# Minibinder mutants against a gammaproteobacterial SCP2 domain-containing protein

Target sequence: MKMTLLLIALGLKLQANALLDQSFRKKIRHINRIVVIKTADGKHSYSYLFRNNMIFCHPGSNKHATVELIWADPEKALQVMLSNEQLDTFSAMGKGELVIKGNFQDALWFTDIAT

Starting binder sequence: MDEFAALFIRQVEELAEALSNDGDEEAYEFLQEIYDFLAEVKKSSGGNGRKTKEFVRRFLEILERFFEKF

Co-folded model of the target and the binder:
């Protein structure tokens, strides 16, 4: 259950940054991307839609995703995502704990704006 | 700004629903803070952009405190 809470909370953080932080708004300006974060066991998934300089979120996957970030283990995902360190995310990718499906540039962009 | 506030509040309500289903005592305290926030926002809602930013900023502080306990 903590993974689901984290995924919803991330969406709220991104939406709040879009309202409150001009530097963040520049990073999402004119971006049309759909990012899915999910776990390999299929129990957790959440979608983040970047369009019209706004961020929309919904539970579950999205068939129009430009990239999927797939965590092998929800506990590891929590540990890495809560560290708020981009290097921990890159390390997870290198260890195979986080698998990227789709546009890798979109994944790098997302990890940059989400940190 | 009215559209943003509605979307944000709906997402906060989704978080509250997920917390209420969790059953954790730590989640209960957080859930109370969320309910108090929602009550304040509904009482004050009127499409004021400055008020919306203040509410969003305050909610981020609540959220950060919750995740520090993880």
């Amino acid at each position: 259950m903590k993974m689901t809470l984290l995924l919803i909370a991330l969406g709220l953080k991104l939406q709040a940054n879009a309202l409150l932080d001009q530097s963040f708004r520049k990073k999402i300006r004119h971006i049309n991307r759909i990012v899915v974060i999910k776990t390999a066991d299929g129990k957790h998934s959440y979608s983040y839609l970047f369009r019209n300089n706004m961020i929309f979120c919904h539970p579950g996957s999205n068939k129009h995703a430009t990239v999927e970030l797939i965590w092998a283990d929800p506990e590891k995902a929590l540990q890495v995502m809560l560290s708020n360190e981009q290097l921990d995310t890159f390390s997870a990718m290198g260890k195979g704990e986080l698998v990227i499906k789709g546009n890798f540039q979109d994944a790098l962009w997302f990890t940059d704006i989400a940190t | 700004m009215d559209e943003f506030a509605a979307l944000f509040i709906r997402q906060v309500e989704e978080l509250a629903e997920a917390l209420s289903n969790d059953g954790d005592e730590e989640a209960y305290e957080f859930l109370q803070e969320i309910y108090d926030f929602l009550a304040e926002v509904k009482k004050s809602s009127g499409g004021n952009g400055r008020k919306t930013k203040e509410f969003v900023r305050r909610f981020l502080e609540i959220l950060e405190r919750f995740f520090e306990k993880f």

The target was an SCP2 domain-containing protein from Gammaproteobacteria, or possibly one domain of it. The site combined a largely hydrophobic helical face, including Leu5, Ile8, Ala9, Leu12, Ala16, Leu19 and Leu20, with strands bearing Tyr46 and Met54 through Pro59. In the 70-residue starting binder, helix 1 touched both surfaces, while helix 3 ran along the helical face and reached target Leu82.

All structures and binding effects here were computed rather than measured, and may be mistaken. Each mutant was made from and compared with the parent, meaning the best design at that point.

## 1. V12F

The predicted call on V12F was sharply reduced binding. Binder Val12, in helix 1, had rested against target Leu12, and the mutant could not be placed reliably on the target. The space that held valine was probably too tight for a phenyl ring.

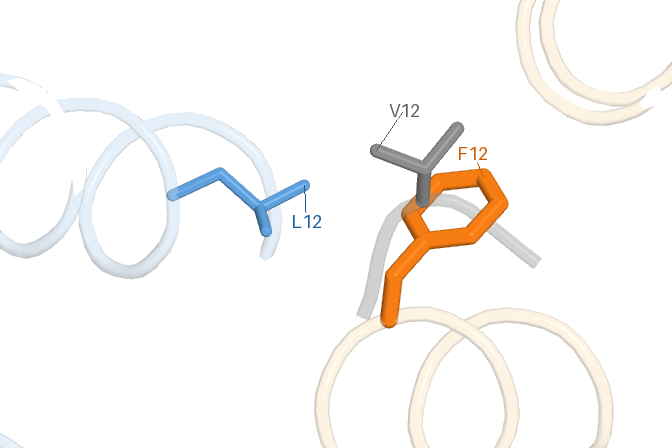
V12F beside target Leu12, with the old side chain in gray, the new one in orange and the target in blue. Each close-up shows one of several predicted models, with close polar atoms joined by dashes; the discussion ignores those that don't recur across predictions.

## 2. M1W/F59L/F66V

As far as predicted binding went, M1W/F59L/F66V was highly detrimental. The binder's terminal Met1 had lain against target Leu19, while Phe59 and Phe66 in helix 3 only grazed target Leu12 and Leu5, respectively. No dependable complex emerged, and this mutant alone could not show which mutation was responsible.

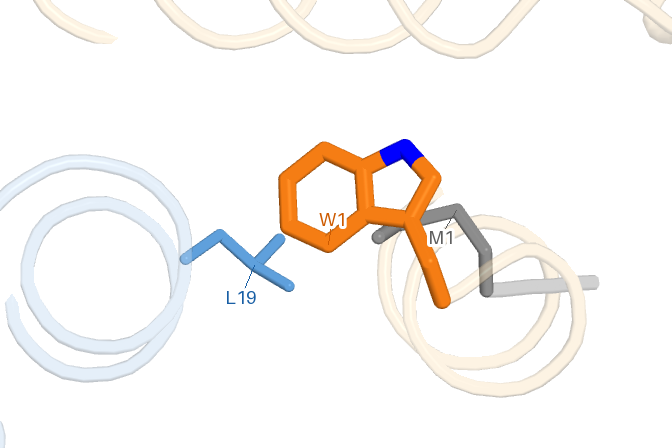
M1W shown with target Leu19.

## 3. F8M

With F8M present, the binder's modelled hold loosened greatly. Phe8 in binder helix 1 had covered target Leu12, whereas methionine lay against target Gln15 and Ala16. Binder Phe4 also shifted from target Gln15 to Met54. The flexible chain seemed a poor substitute for a broad ring over the leucine.

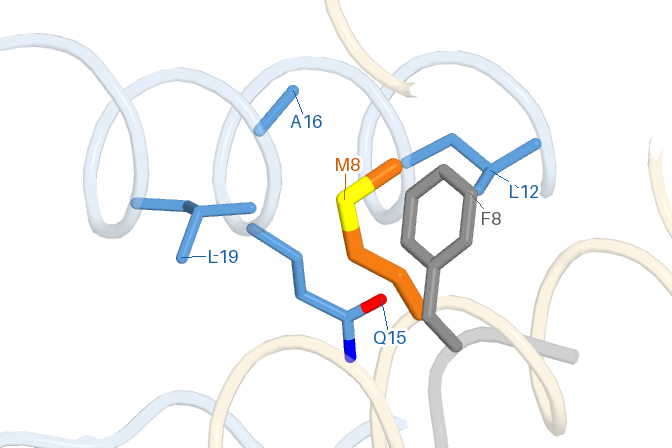
F8M with target Leu12, Gln15, Ala16 and Leu19.

## 4. Q11F

The prediction was that Q11F weakened binding severely. Like Gln11 before it, the phenylalanine in binder helix 1 contacted target Leu12 and Cys57, and it added Gln15, so lost contacts did not explain the result. A bulky ring without polar atoms may have been ill suited to this spot near the hydroxyl of target Tyr46.

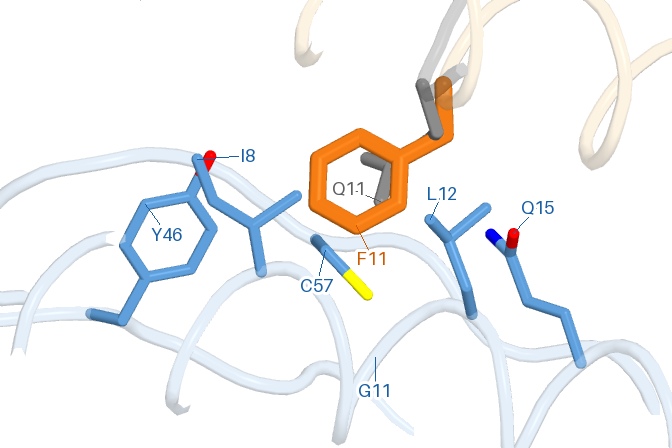
Q11F among target Ile8, Gly11, Leu12, Gln15, Tyr46 and Cys57.

## 5. R57Y

For R57Y, the predicted outcome was a loss of affinity. Both side chains at this helix 3 position leaned on target Leu20. Elsewhere, binder Lys53 lost target Leu19, and binder Phe4 traded target Gln15 for Met54. The ring found no new partner, but the cause of the loss remained unclear.

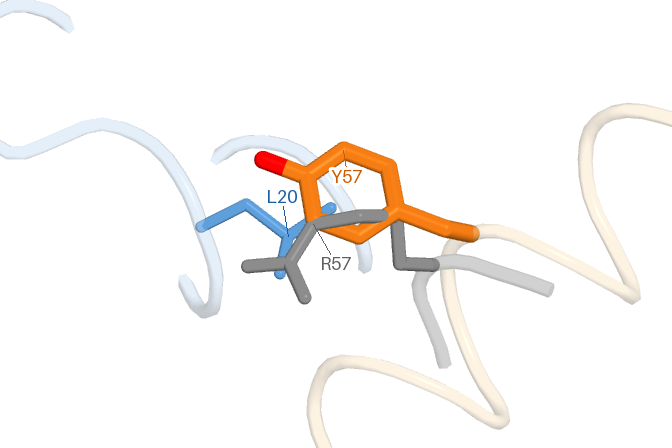
R57Y next to target Leu20.

## 6. V56Y

The V56Y variant showed reduced binding in the prediction. Val56 in binder helix 3 had nestled among target Ala16, Leu19 and Leu20, and tyrosine kept only the leucines. Although some contacts appeared elsewhere, binder Glu14 lost its hydrogen bond to target Tyr46 and binder Lys53 lost target Leu19. The larger residue may have nudged the binder out of position.

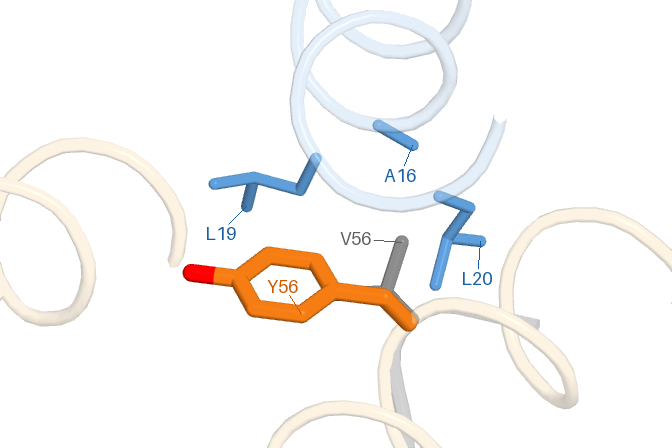
V56Y with target Ala16, Leu19 and Leu20.

## 7. L15M

The predicted call on L15M was essentially no effect on binding. Methionine in binder helix 1 kept the leucine's contacts with target Leu5, Ile8 and Leu12 and added Ala9. This nonpolar patch apparently accepted either similarly sized chain. The mutation was not kept, so the starting design remained the parent.

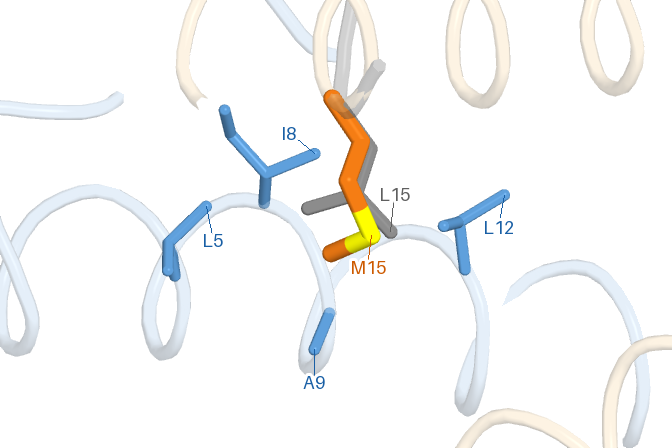
L15M with target Leu5, Ile8, Ala9 and Leu12.

## 8. F59L

For modelled binding, F59L was strongly detrimental. Old and new side chains in binder helix 3 both merely brushed target Leu12, so the contacts offered no explanation. The ring may have supported the packing of the binder's own helices, and its removal could also have contributed to the result for mutant 2.

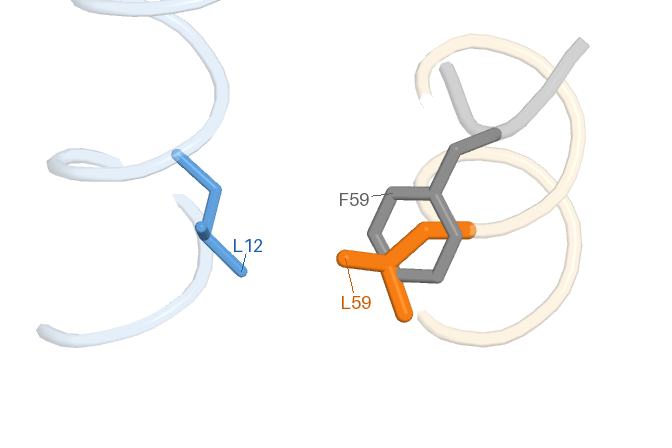
F59L near target Leu12.

## 9. L63S

Once L63S was present, the predicted hold on the target became far looser. Leu63 in binder helix 3 had made only glancing contact with target Ala9 and Leu12, yet the mutant had no convincing bound arrangement. Serine was perhaps too short to fill the space between the helices.

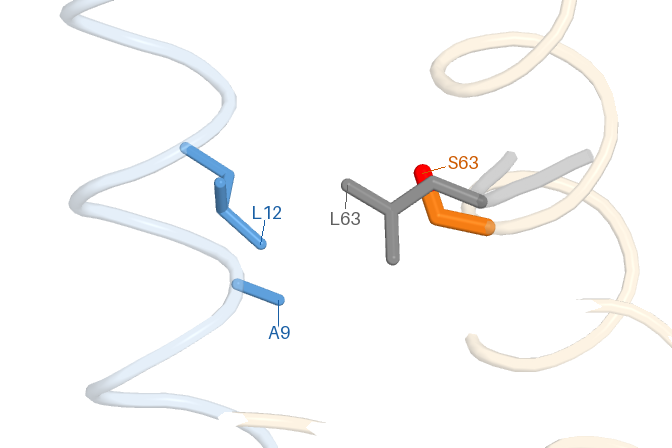
L63S with target Ala9 and Leu12.

## 10. T52R

T52R was expected, from the calculation, to weaken binding. In binder helix 3, threonine and arginine alike scarcely reached target Leu19. The long, charged side chain gained nothing at the interface, and the contacts left the decline unexplained.

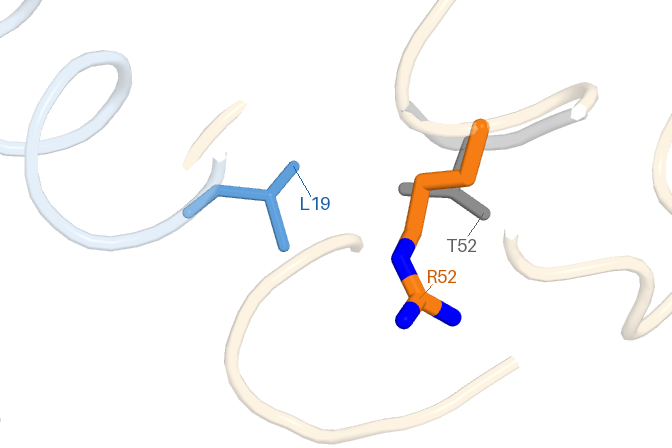
T52R near target Leu19.

## 11. E14H

For E14H, the predicted outcome was a gain of affinity. Glu14 in binder helix 1 had hydrogen-bonded to target Tyr46. Histidine kept that bond and also packed against target Tyr46 and Pro59, probably helping because its ring offered both a polar partner and a flat surface. Binder Phe4 picked up target Ala18, and binder Phe67 picked up target Leu5. This mutant became the parent.

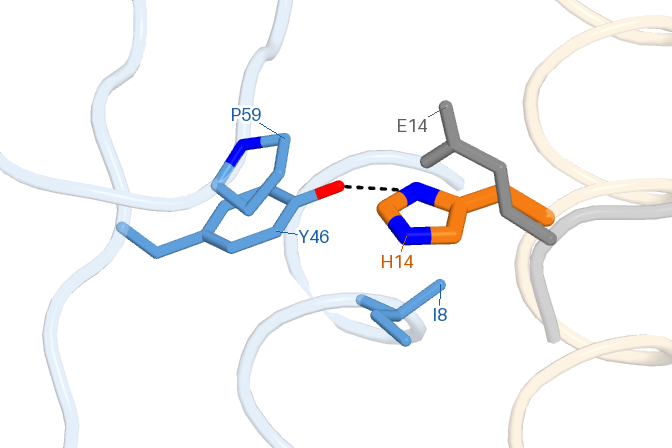
E14H with target Ile8, Tyr46 and Pro59.

## 12. L7W

The L7W variant showed greatly reduced predicted binding. In the parent, Leu7 of binder helix 1 lay on the target's strand residues Met54 and Phe56. With tryptophan, the binder's placement became uncertain, suggesting too little room for an indole against the strand.

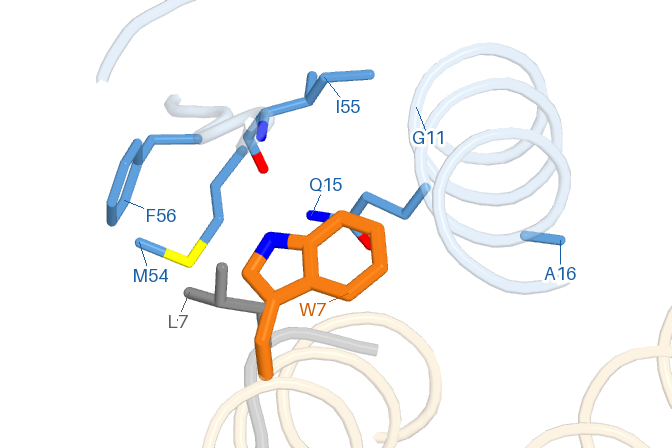
L7W laid onto the parent's pose, with target Gly11, Gln15, Ala16, Met54, Ile55 and Phe56.

## 13. Q11I/H14F/L15Y

The predicted call on Q11I/H14F/L15Y was a steep drop in binding. In the parent's helix 1, Gln11 hydrogen-bonded to target Tyr46 and the backbone of target Ile8, His14 also bonded to Tyr46, and Leu15 sat against target Ile8 and Leu12. The mutant gave no trustworthy complex. Removal of the polar groups, crowding by the new tyrosine, or both could have been responsible.

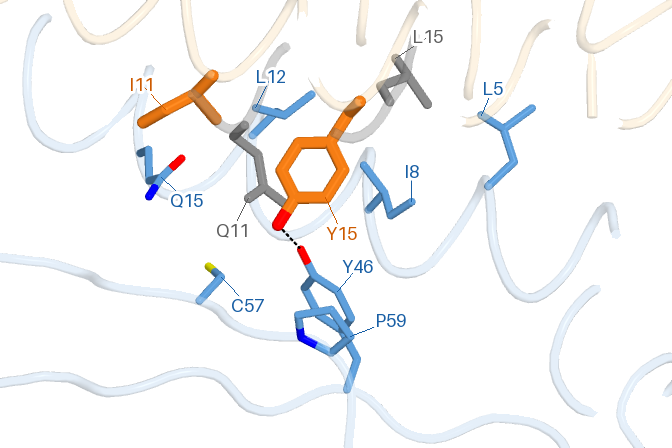
L15Y and Q11I with target Leu5, Ile8, Leu12, Gln15, Tyr46, Cys57 and Pro59.

## 14. L63F/F66N/F67Y

In terms of computed binding, L63F/F66N/F67Y was very detrimental. Along binder helix 3, position 63 kept target Ala9 but lost Leu12, and position 66 let go of target Leu5. Position 67 retained target Leu82 while giving up Leu5, Leu6 and Ala9. Binder Gln11 also lost its backbone hydrogen bond to target Ile8. Thinner coverage of the hydrophobic face was a likely cause, though no single mutation could be blamed.

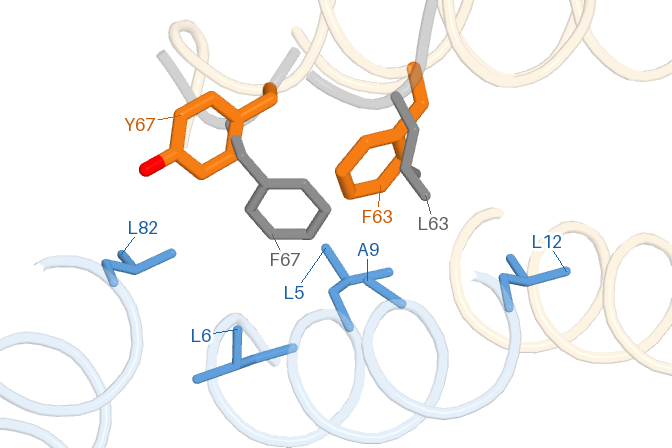
F67Y and L63F with target Leu5, Leu6, Ala9, Leu12 and Leu82.

## 15. F4M

With F4M in place, the binder's predicted hold tightened. Phe4 in binder helix 1 had touched target Ala18, Leu19 and Met54, whereas methionine reached Gln15, Leu19, Met54 and Ile55. Its flexible chain may have fitted better between the target's helix and strand. Binder Phe8 gained target Gln15 and Leu19, and binder Val12 settled against target Leu12, although binder Lys53 lost Leu19. F4M joined E14H in the parent.

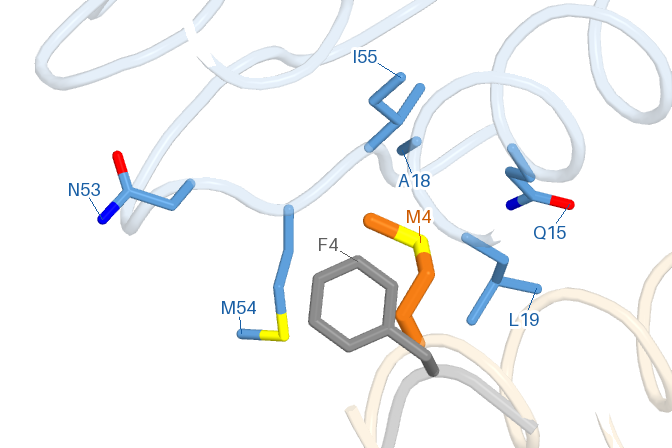
F4M with target Gln15, Ala18, Leu19, Asn53, Met54 and Ile55.

## 16. Q11S/A18I/L63I

The prediction was that Q11S/A18I/L63I weakened binding. Binder Ser11 hydrogen-bonded to target Gln15 but gave up the glutamine's interactions with Ile8, Tyr46 and Cys57. Farther along helix 1, binder Ile18 met target Met1, while binder Ile63 kept target Leu12 and lost Ala9. Binder Val12 and Leu15 both came away from target Leu12. Serine's short reach was one plausible cause, but it was not tested alone.

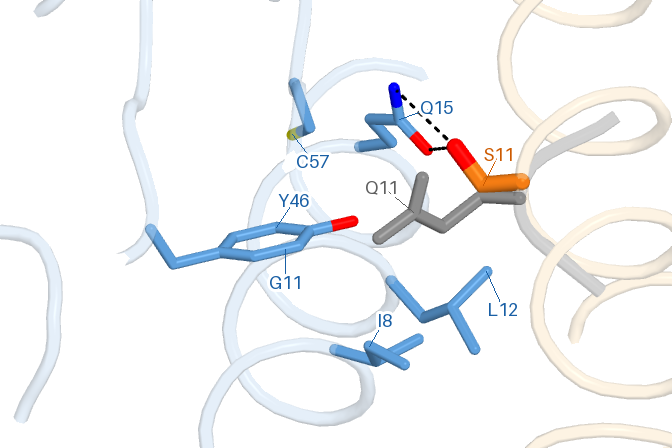
Q11S among target Ile8, Gly11, Leu12, Gln15, Tyr46 and Cys57.

## 17. L7M/V56Y/L63M

For L7M/V56Y/L63M, the predicted outcome was a large loss of affinity. Binder Leu7 had contacted target Met54 and Phe56, while binder Val56 and Leu63 lay along the target's helical face. The mutant's binding position could not be established. V56Y had already been unfavorable alone in an earlier parent, but the part played by either methionine was unknown.

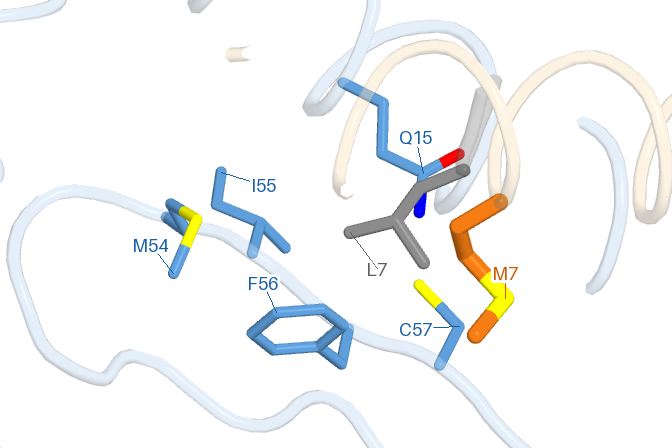
L7M with target Gln15, Met54, Ile55, Phe56 and Cys57.

## 18. Q11E/A18V/L63Q

The Q11E/A18V/L63Q variant showed improved predicted binding. Binder Glu11 lost the backbone hydrogen bond to target Ile8, but kept the bond to Tyr46 and the packing against Ile8, Leu12 and Cys57. Binder Val18 rested on target Ile8, which alanine had only skimmed. Binder Gln63 left target Leu12 and hydrogen-bonded to the backbone of Ala9, which may have offset the cost of placing an amide on a nonpolar face. Binder His14 also gained target Ile8, and binder Phe59 closed onto target Leu12. The mutations could not be credited separately, and all three passed into the parent.

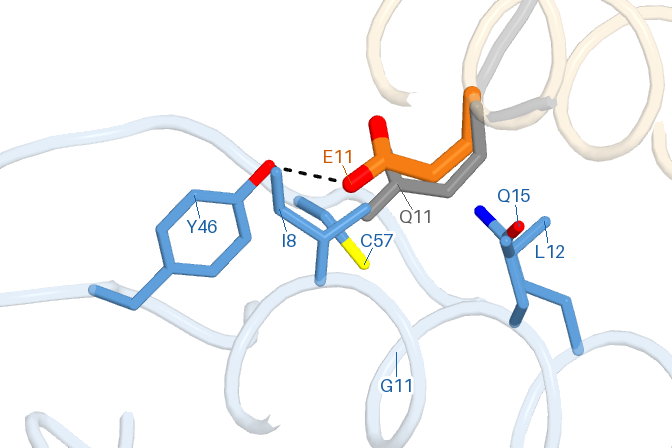
Q11E among target Ile8, Gly11, Leu12, Gln15, Tyr46 and Cys57.

## 19. F59Y

The predicted call on F59Y was roughly unchanged binding. Either ring in binder helix 3 contacted target Leu12, although binder Glu11 lost target Cys57 in the mutant. Together with F59L, this suggested that the aromatic ring mattered and an added hydroxyl was tolerated. The parent was retained.

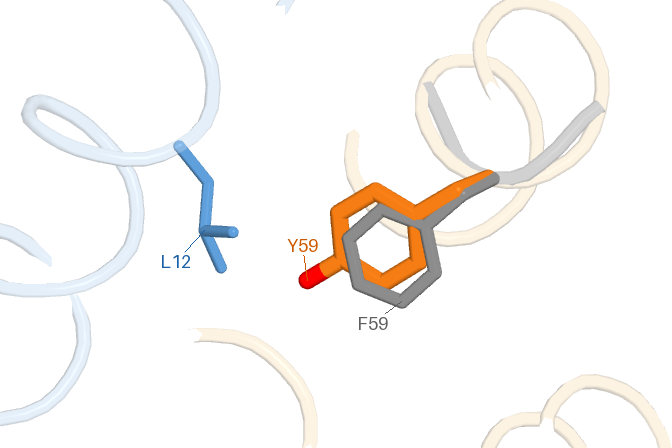
F59Y beside target Leu12.

## Final design

The best design carried F4M/Q11E/E14H/A18V/L63Q. It was predicted to bind far better than the starting design, and its interface was modelled with confidence.

Final binder sequence: MDEMAALFIREVEHLAEVLSNDGDEEAYEFLQEIYDFLAEVKKSSGGNGRKTKEFVRRFLEIQERFFEKF

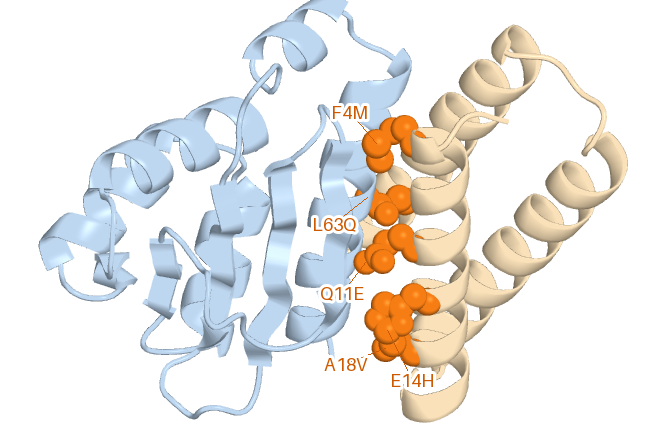
The whole final complex, with the target in pale blue, the binder in pale orange and the side chains that differ from the start as orange spheres.

## What the target wants from a binder

The predictions favored closely fitted hydrophobic side chains along the target's helical face. Around target Leu12, that meant phenylalanine at binder position 8, a compact valine at 12, leucine or methionine at 15, and an aromatic ring at 59. Binder Val56 covered target Ala16, Leu19 and Leu20, while binder Phe66 and Phe67 covered the end near target Leu5, though neither phenylalanine was mutated alone. Toward the target's strands, methionine was preferred to phenylalanine at binder position 4, and leucine to tryptophan at 7.

Polar residues were favored where they reached particular partners: histidine at binder position 14 and glutamate or glutamine at 11, directed at target Tyr46. Binder Gln63, bonded to the backbone of target Ala9, and binder Val18, against target Ile8, were supported only as a set with Glu11.

The predictions argued against large aromatic residues at binder positions 7, 11, 12, 56 and 57, arginine at 52, serine at 63, and removal of the rings at 8 or 59. Positions 59 and 63 proved sensitive even when they hardly touched the target, so light contact was no sign that a residue could be safely trimmed.